Designing a minibinder for a coelacanth pyrin domain

An aspartate sits in the midst of other acidic residues on a helical face of pyrin domain-containing protein 1-like, from Latimeria chalumnae. That face is the site for our 85-residue minibinder.

Target sequence: MDKPIKHILYNILSELTGSEPKTFKWMLQDLKVKDGYRNILKGELEEADKCDLTDLLISYYPGGYAAEVMKNVLDVINKKDLAAKLNEEVQRGVNTSSTAT

Starting binder: SREEFVEEFIKAQSEYYKKNGVKGYEEYNDELREELRELLSNFSEKEIEEAKRKGKEKAPGSPYLVYRRARRILRKILEERRKNQ

This is the structural model for those sequences.
Amino acid sequence: MDKPIKHILYNILSELTGSEPKTFKWMLQDLKVKDGYRNILKGELEEADKCDLTDLLISYYPGGYAAEVMKNVLDVINKKDLAAKLNEEVQRGVNTSSTAT
Amino acid sequence: SREEFVEEFIKAQSEYYKKNGVKGYEEYNDELREELRELLSNFSEKEIEEAKRKGKEKAPGSPYLVYRRARRILRKILEERRKNQ
Repeated sequence: MDKPIKHILYNILSELTGSEPKTFKWMLQDLKVKDGYRNILKGELEEADKCDLTDLLISYYPGGYAAEVMKNVLDVINKKDLAAKLNEEVQRGVNTSSTAT
Repeated sequence: SREEFVEEFIKAQSEYYKKNGVKGYEEYNDELREELRELLSNFSEKEIEEAKRKGKEKAPGSPYLVYRRARRILRKILEERRKNQ
């Protein structure tokens, strides 16, 4: 059974510890996003548990963009292991991409 | 009823996201419905209504946030029951 994207994102968030969840939310509200999208409202993030945060990510950033947003935040907060894990899990559900060359 | 909660949650989410200019969230609505049905199957109608009431006590006035809080309350109750088995 394929894992839904929500479960992948939730599991990554569950690996954040200590102050990392708050730092993740802080970076997320100020993150530069693509045209046509908006940042998640601060008030929604303050109340959000991991389940809520996962729902917010996929709702604000549909079409696979939520994973890219999460990856970008994880990189900024120096959780590159989790960013790599996220990318690997998402790649299982996406066909092989051509490299630029 | 349980189905009322599910569809009201979806409706509240839709109204909230339309107001805030969020688009494309419908892509995950069927998954959300399934998750809600599974959660709610563990509770009586009275328990579900009580969770909604508690969610409303602290809500800033957004129906969507009320339903999110109600869902969180019900999850915690279910976790506590599972610990007492």

The aspartate is the target's D52, with E44, E47, D49 and D55 nearby; the site also takes in K6, R38, L41 and the stretch from I58 to P62. All structures and outcomes here are computed rather than measured, and real binding may differ.

Each candidate is made from the best design so far and compared with it. Substituted residues always belong to the binder, and the partners they touch belong to the target.

1. Problem: The binder's R75, on helix 4, rests against the target's C51. Is R75L likely to strengthen binding? Solution: No, it probably weakens it greatly. The model cannot place this candidate reliably. Leucine is greasy enough for a cysteine neighbour, so the loss may reflect arginine's reach and positive charge beside the acidic patch.

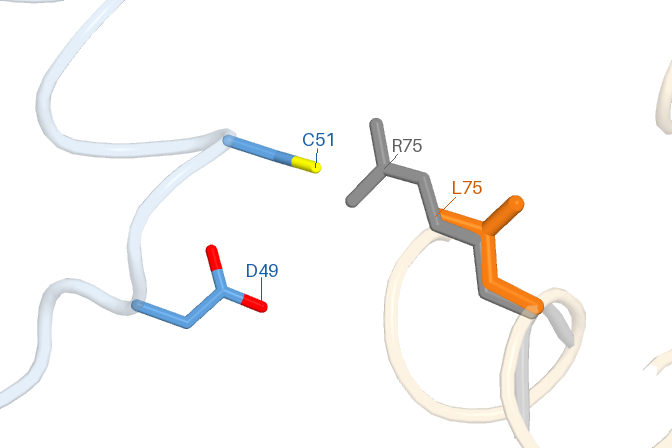
R75L overlaid on the earlier pose near D49 and C51, with the old side chain gray, the new one orange and target residues blue. Here and below, any dashes link polar atoms that lie close in one sampled model; the text goes by what most predictions agree on, which may be fewer bonds.

2. Problem: Also on helix 4, R71 forms salt bridges with D52 and D55, while R75 touches C51. Which way does R71M+R75K shift predicted affinity? Solution: Downward, and the binding geometry becomes uncertain. Methionine cannot form salt bridges, and lysine keeps the charge without arginine's broad hydrogen-bonding tip. Either could be responsible.

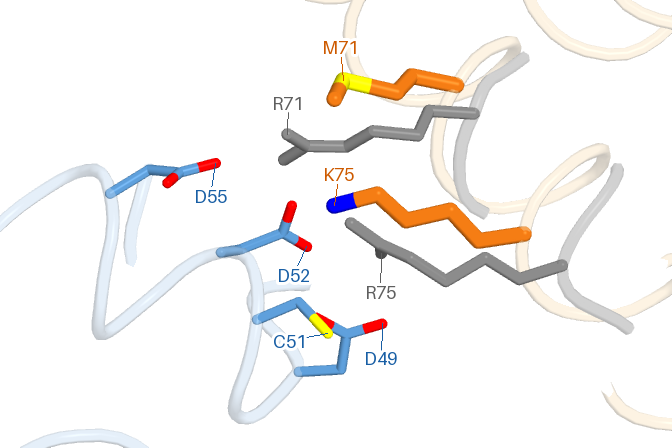
R71M+R75K beside D49, C51, D52 and D55.

3. Problem: Loop residue V22 contacts R38 and Y60. On helix 2, Y28 lies against I58 and P62, and E35 pairs with K6 but sits near the like-charged D55. Should V22I+Y28Q+E35D bind better or worse? Solution: Worse, by prediction, with no dependable pose. Losing the aromatic ring at 28 is one plausible cause among these substitutions.

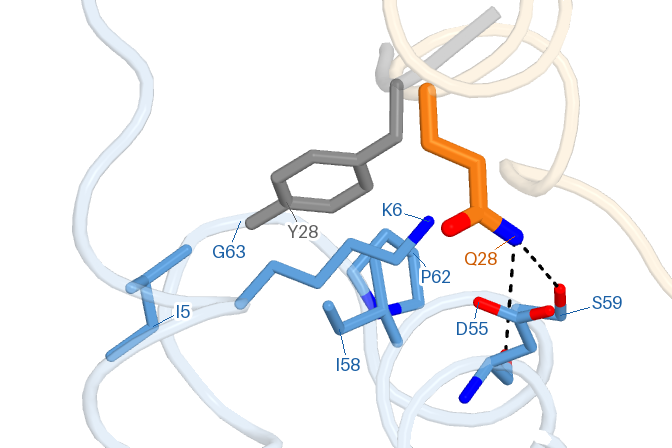
Y28Q with target residues including K6, D55, I58 and P62.

4. Problem: In the loop, G24 grazes P62 and Y25 leans on S59; on helix 4, R69 pairs with E47. Does G24D+Y25T+R69I show enhanced predicted affinity? Solution: No, it is greatly diminished, and the model finds no convincing placement. The candidate gives up a flexible glycine and a salt bridge while adding negative charge against an acidic site, any of which could hurt.

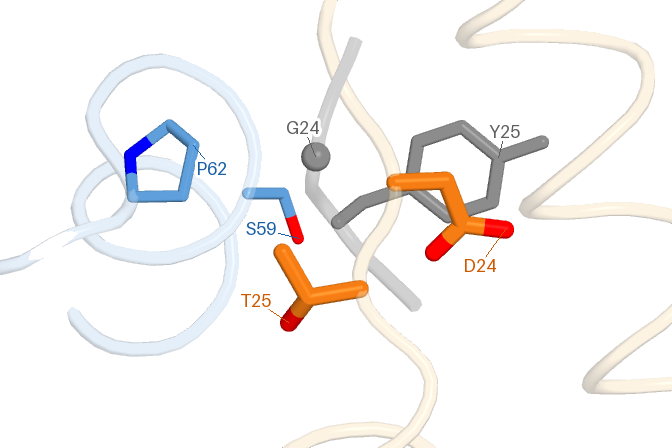
G24D+Y25T overlaid on the earlier pose near S59 and P62.

5. Problem: Y28 sits against I58 and P62. Should we expect Y28F, which removes only its hydroxyl, to boost binding? Solution: No, expect about the same. F28 keeps I58 and touches I5 and K6 in place of P62, while G24 gains a backbone hydrogen bond with S59. The hydroxyl seems dispensable at this stage. The starting design stays.

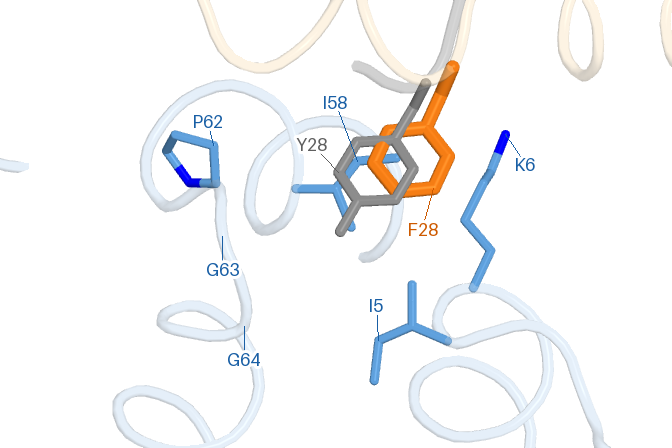
Y28F with target residues including I5, K6, I58 and P62.

6. Problem: In the loop, G21 has no lasting contact and Y25 leans on S59. Is G21N+Y25N likely to strengthen binding? Solution: Yes, likely. N21 only brushes R38, but N25 hydrogen-bonds to the backbone of I58 and nestles against S59 and P62. Y28 also gains hydrogen bonds to K6 and D55. A small amide may suit this exposed backbone better than a bulky ring, though neither substitution is tested alone. Both carry forward.

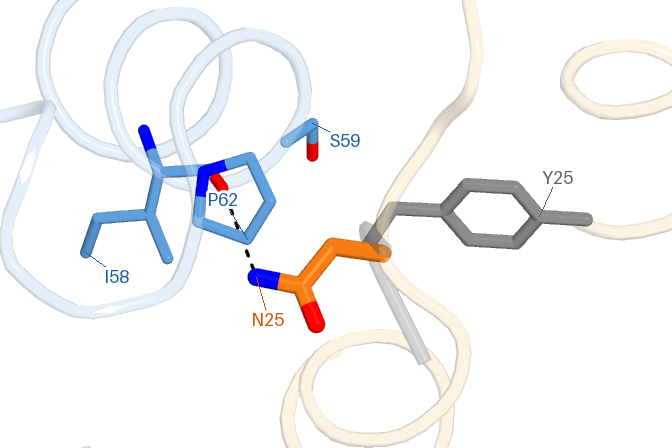
Y25N beside I58, S59 and P62.

7. Problem: Loop residue K58 makes no regular contact. R68, on helix 4, forms salt bridges with E44 and D52 and hydrogen-bonds to E44's backbone. R75 now pairs with D49 and D52 as well as touching C51. Which way does K58D+R68N+R75N move predicted affinity? Solution: Sharply downward, leaving no trustworthy pose. Stripping this much positive charge probably spoils the match with the acidic patch.

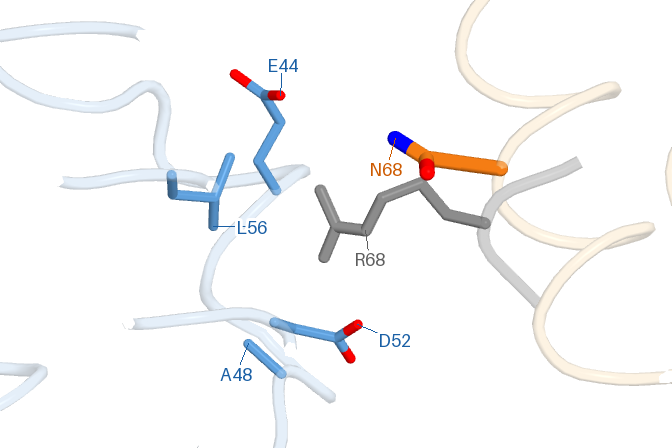
R68N beside E44, A48, D52 and L56.

8. Problem: N20, on helix 1, makes a backbone hydrogen bond to R38 and touches L41; E27, on helix 2, now has no stable partner. Should N20E+E27Y bind better or worse? Solution: Far worse, the model predicts, and it cannot settle on an arrangement. Glutamate near R38 looks attractive on paper, and the contacts do not explain the loss.

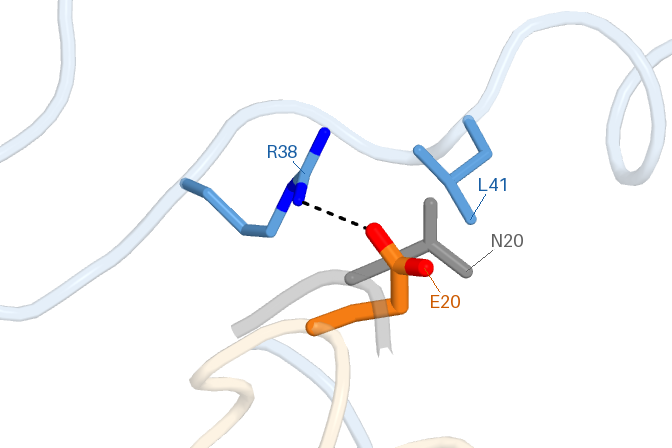
N20E beside R38 and L41.

9. Problem: R68 pairs with E44 and D52, and R71 with D52 and D55. Does R68K+R71E show enhanced predicted affinity? Solution: No, it is much diminished. K68 only skims D52, E71 has no consistent contact, and Y28 loses its hydrogen bonds to K6 and D55. A glutamate facing aspartates is probably repelled, although the lysine may share the blame.

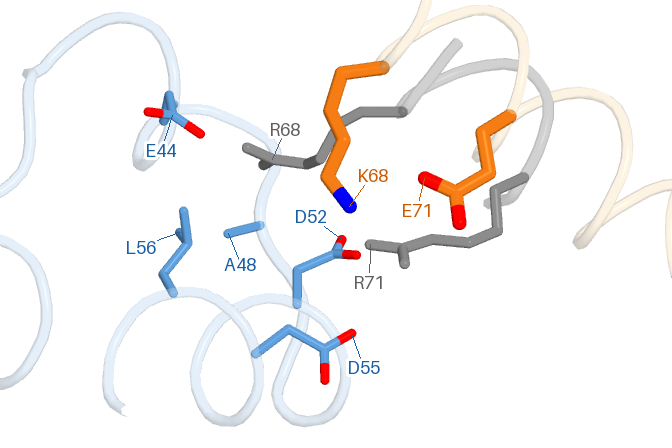
R68K+R71E with target residues including E44, D52 and D55.

10. Problem: On helix 1, Q13 grazes S59 and Y16 lies against L41 and E44. Should we expect Q13E+Y16F to boost binding? Solution: No, expect a steep decline. The new side chains keep the same partners, but Y17 loses Y60, N25 loses its packing with S59, and Y28 its bond to K6, despite some gains elsewhere. The added charge or missing hydroxyl may shift the fit; the local contacts offer no clear cause.

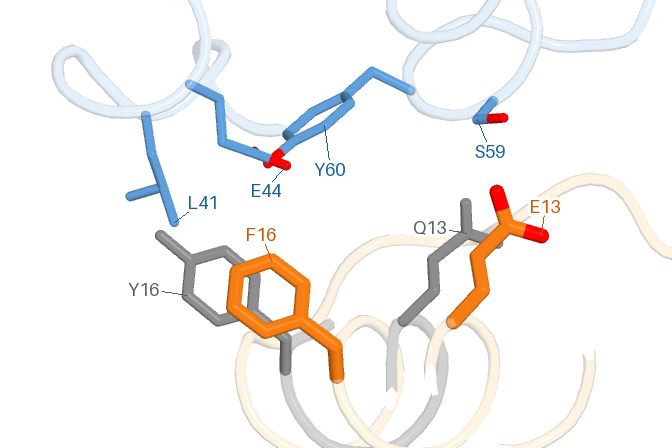
Q13E+Y16F beside L41, E44, S59 and Y60.

11. Problem: R68 lies against E44 and D52, forming salt bridges with them and a hydrogen bond to E44's backbone. Is R68M likely to strengthen binding? Solution: Yes, likely, even though those polar bonds vanish. M68 rests on D52, Y17 trades S59 for E44, V22 reaches L41, and N25 adds a backbone hydrogen bond with S59; Y28 lets go of K6. Perhaps a long, uncharged side chain fills this spot without the cost of burying a charge. R68M carries forward.

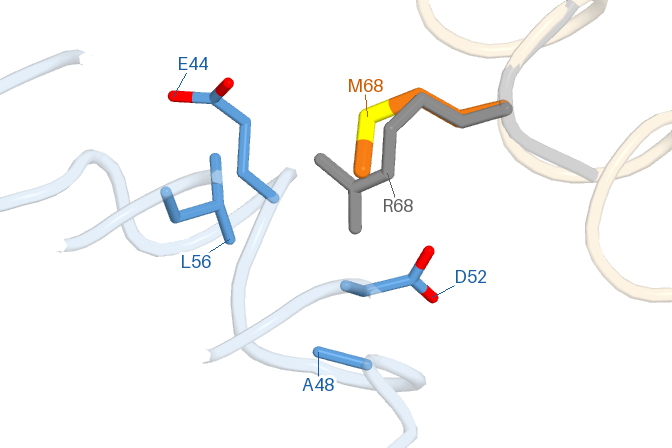
R68M beside E44, A48, D52 and L56.

12. Problem: V22 contacts R38, L41 and Y60; N25 hydrogen-bonds to the backbones of I58 and S59; L65, on helix 4, brushes G43 and E44. Which way does V22G+N25S+L65A shift predicted affinity? Solution: Steeply downward, with the pose left in doubt. Every substitution shrinks a side chain, which plausibly leaves gaps and loosens the loop.

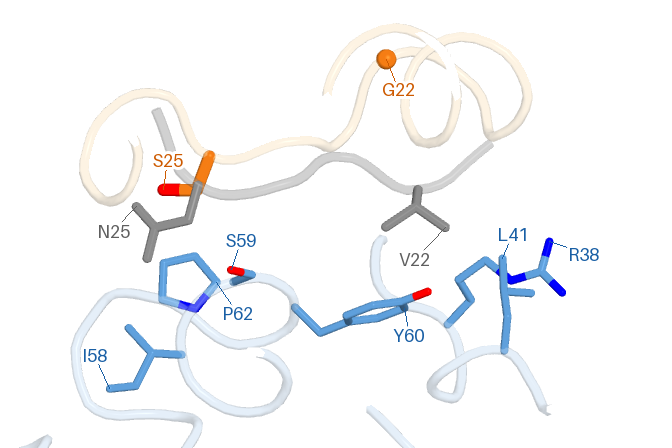
V22G+N25S overlaid on the earlier pose, with target residues including R38, L41, I58, S59 and Y60.

13. Problem: V22 touches R38, L41 and Y60, G24 skims S59, and R75 pairs with D49 and D52 beside C51. Should V22P+G24Q+R75Y bind better or worse? Solution: Much worse, by prediction, and no reliable complex emerges. Tyrosine cannot replace R75's salt bridges, and adding proline while removing glycine may distort the loop.

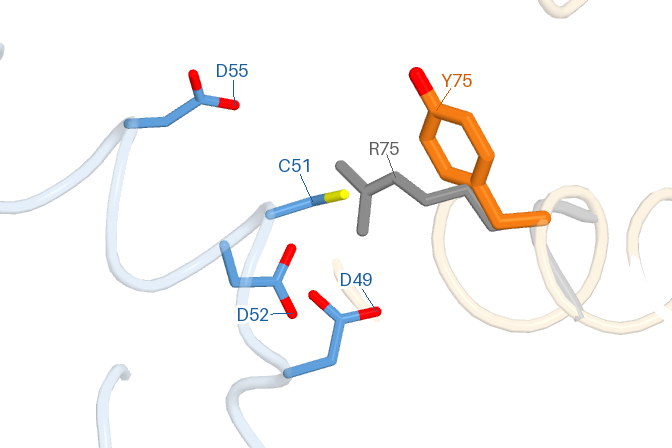
R75Y overlaid on the earlier pose near D49, C51, D52 and D55.

14. Problem: V22 sits against R38, L41 and Y60. On helix 2, E31 forms a salt bridge with K6 and L32 rests on D55. Does V22I+E31D+L32Y show enhanced predicted affinity? Solution: No, it is diminished. I22 and Y32 keep the old partners, but D31 loses K6. Aspartate may be too short to reach, though the larger residues could also fit less well.

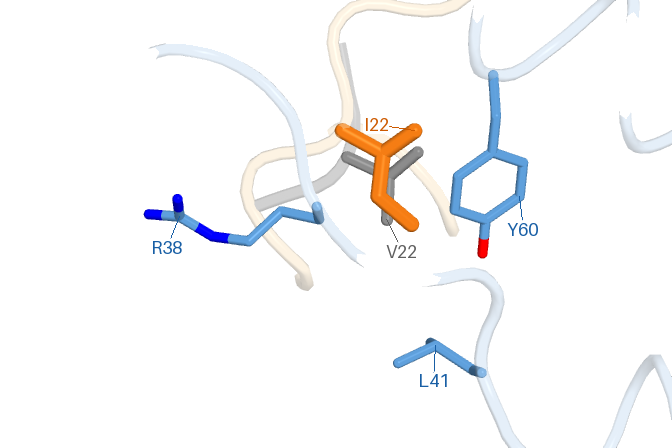
V22I beside R38, L41 and Y60.

15. Problem: R72, on helix 4, hydrogen-bonds to E47's backbone, lies along E47 and D49, and pairs with D52. Should we expect R72H to boost binding? Solution: No, expect a large decline. H72 only grazes D49, and farther off N25 loses its hydrogen bonds to I58 and S59. Shorter and mostly neutral, histidine apparently cannot anchor the binder as arginine does.

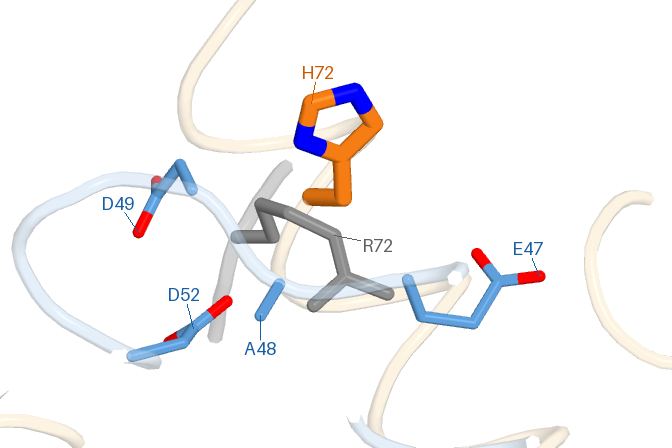
R72H beside E47, A48, D49 and D52.

16. Problem: Y28 hydrogen-bonds to D55 and touches I58, while R72 engages E47, D49 and D52. Is Y28W+R72Y likely to strengthen binding? Solution: No, it probably weakens it severely, and the placement is uncertain. As with histidine, a ring at 72 removes the long, charged side chain. That could suffice, so we learn little about tryptophan at 28.

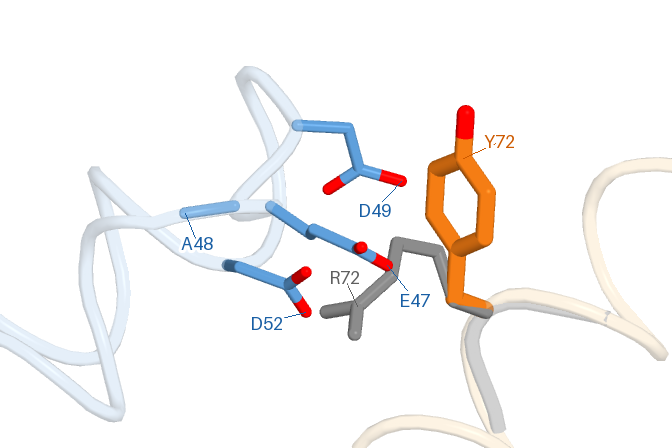
R72Y overlaid on the earlier pose near E47, A48, D49 and D52.

17. Problem: Y17, on helix 1, hydrogen-bonds to E44 and touches Y60; N21 brushes R38; E35 pairs with K6 but lies near D55. Which way does Y17H+N21H+E35T move predicted affinity? Solution: Upward. H17 keeps the E44 bond and the Y60 contact, H21 still only brushes R38, and T35 hydrogen-bonds to K6. R69 also pairs with E47. Relief of repulsion from D55 may help, but the credit belongs to the set, which carries forward.

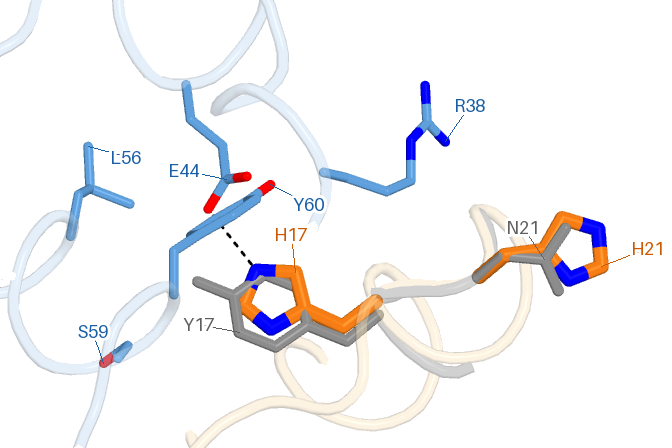
Y17H+N21H with target residues including R38, E44 and Y60.

18. Problem: E27 has no stable partner. On helix 4, Y64 hydrogen-bonds to E44, and M68 lies against E44 and D52. Should E27H+Y64R+M68K bind better or worse? Solution: Far worse, the model predicts, with no credible pose. Extra positive charge is evidently no guarantee, even here. Losing Y64's ring or returning a charge to 68 may disrupt the packing around E44.

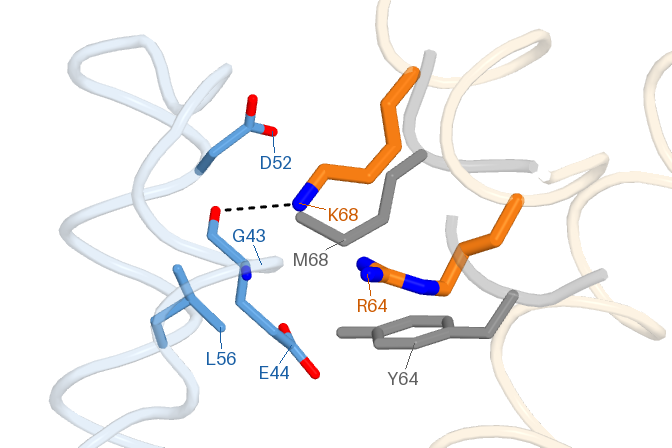
Y64R+M68K beside G43, E44, D52 and L56.

The best design overall is candidate 17, which differs from the start by Y17H+N21H+Y25N+E35T+R68M. Its predicted binding is far better than the starting design's, and its interface is modelled with confidence.

Final binder: SREEFVEEFIKAQSEYHKKNHVKGNEEYNDELRETLRELLSNFSEKEIEEAKRKGKEKAPGSPYLVYMRARRILRKILEERRKNQ

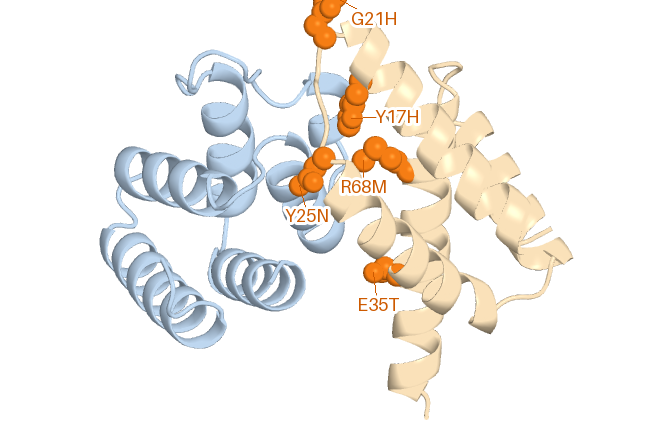
The final complex, with the target pale blue, the binder pale orange and side chains that differ from the start as orange spheres.

What does this target want? The predictions favor arginines on the binder's helix 4, facing the target's E47, D49, D52 and D55. The evidence is clearest for R72 and R75, where lone substitutions are very costly; R69 and R71 also form salt bridges, but are only changed alongside other residues. At 68, uncharged methionine is favored over arginine, and joins the binder's Y16, H17, Y64 and L65 around the target's E44.

Elsewhere, the favored design uses snug packing and hydrogen bonds. The binder's N20 holds the target's R38, V22 rests on Y60, and a compact N25 meets the backbone of I58 and S59. An aromatic ring at 28 covers the target's I58, with phenylalanine about as good as tyrosine in the starting design. The binder's E31 and neutral T35 engage the target's K6.

The predictions argue against replacing the arginines at 72 and 75 or restoring arginine at 68. More tentatively, since these changes come in groups, they disfavor acidic residues facing the acidic patch, lysine at 68, a shorter side chain at 31, and replacing V22 or G24 in the loop.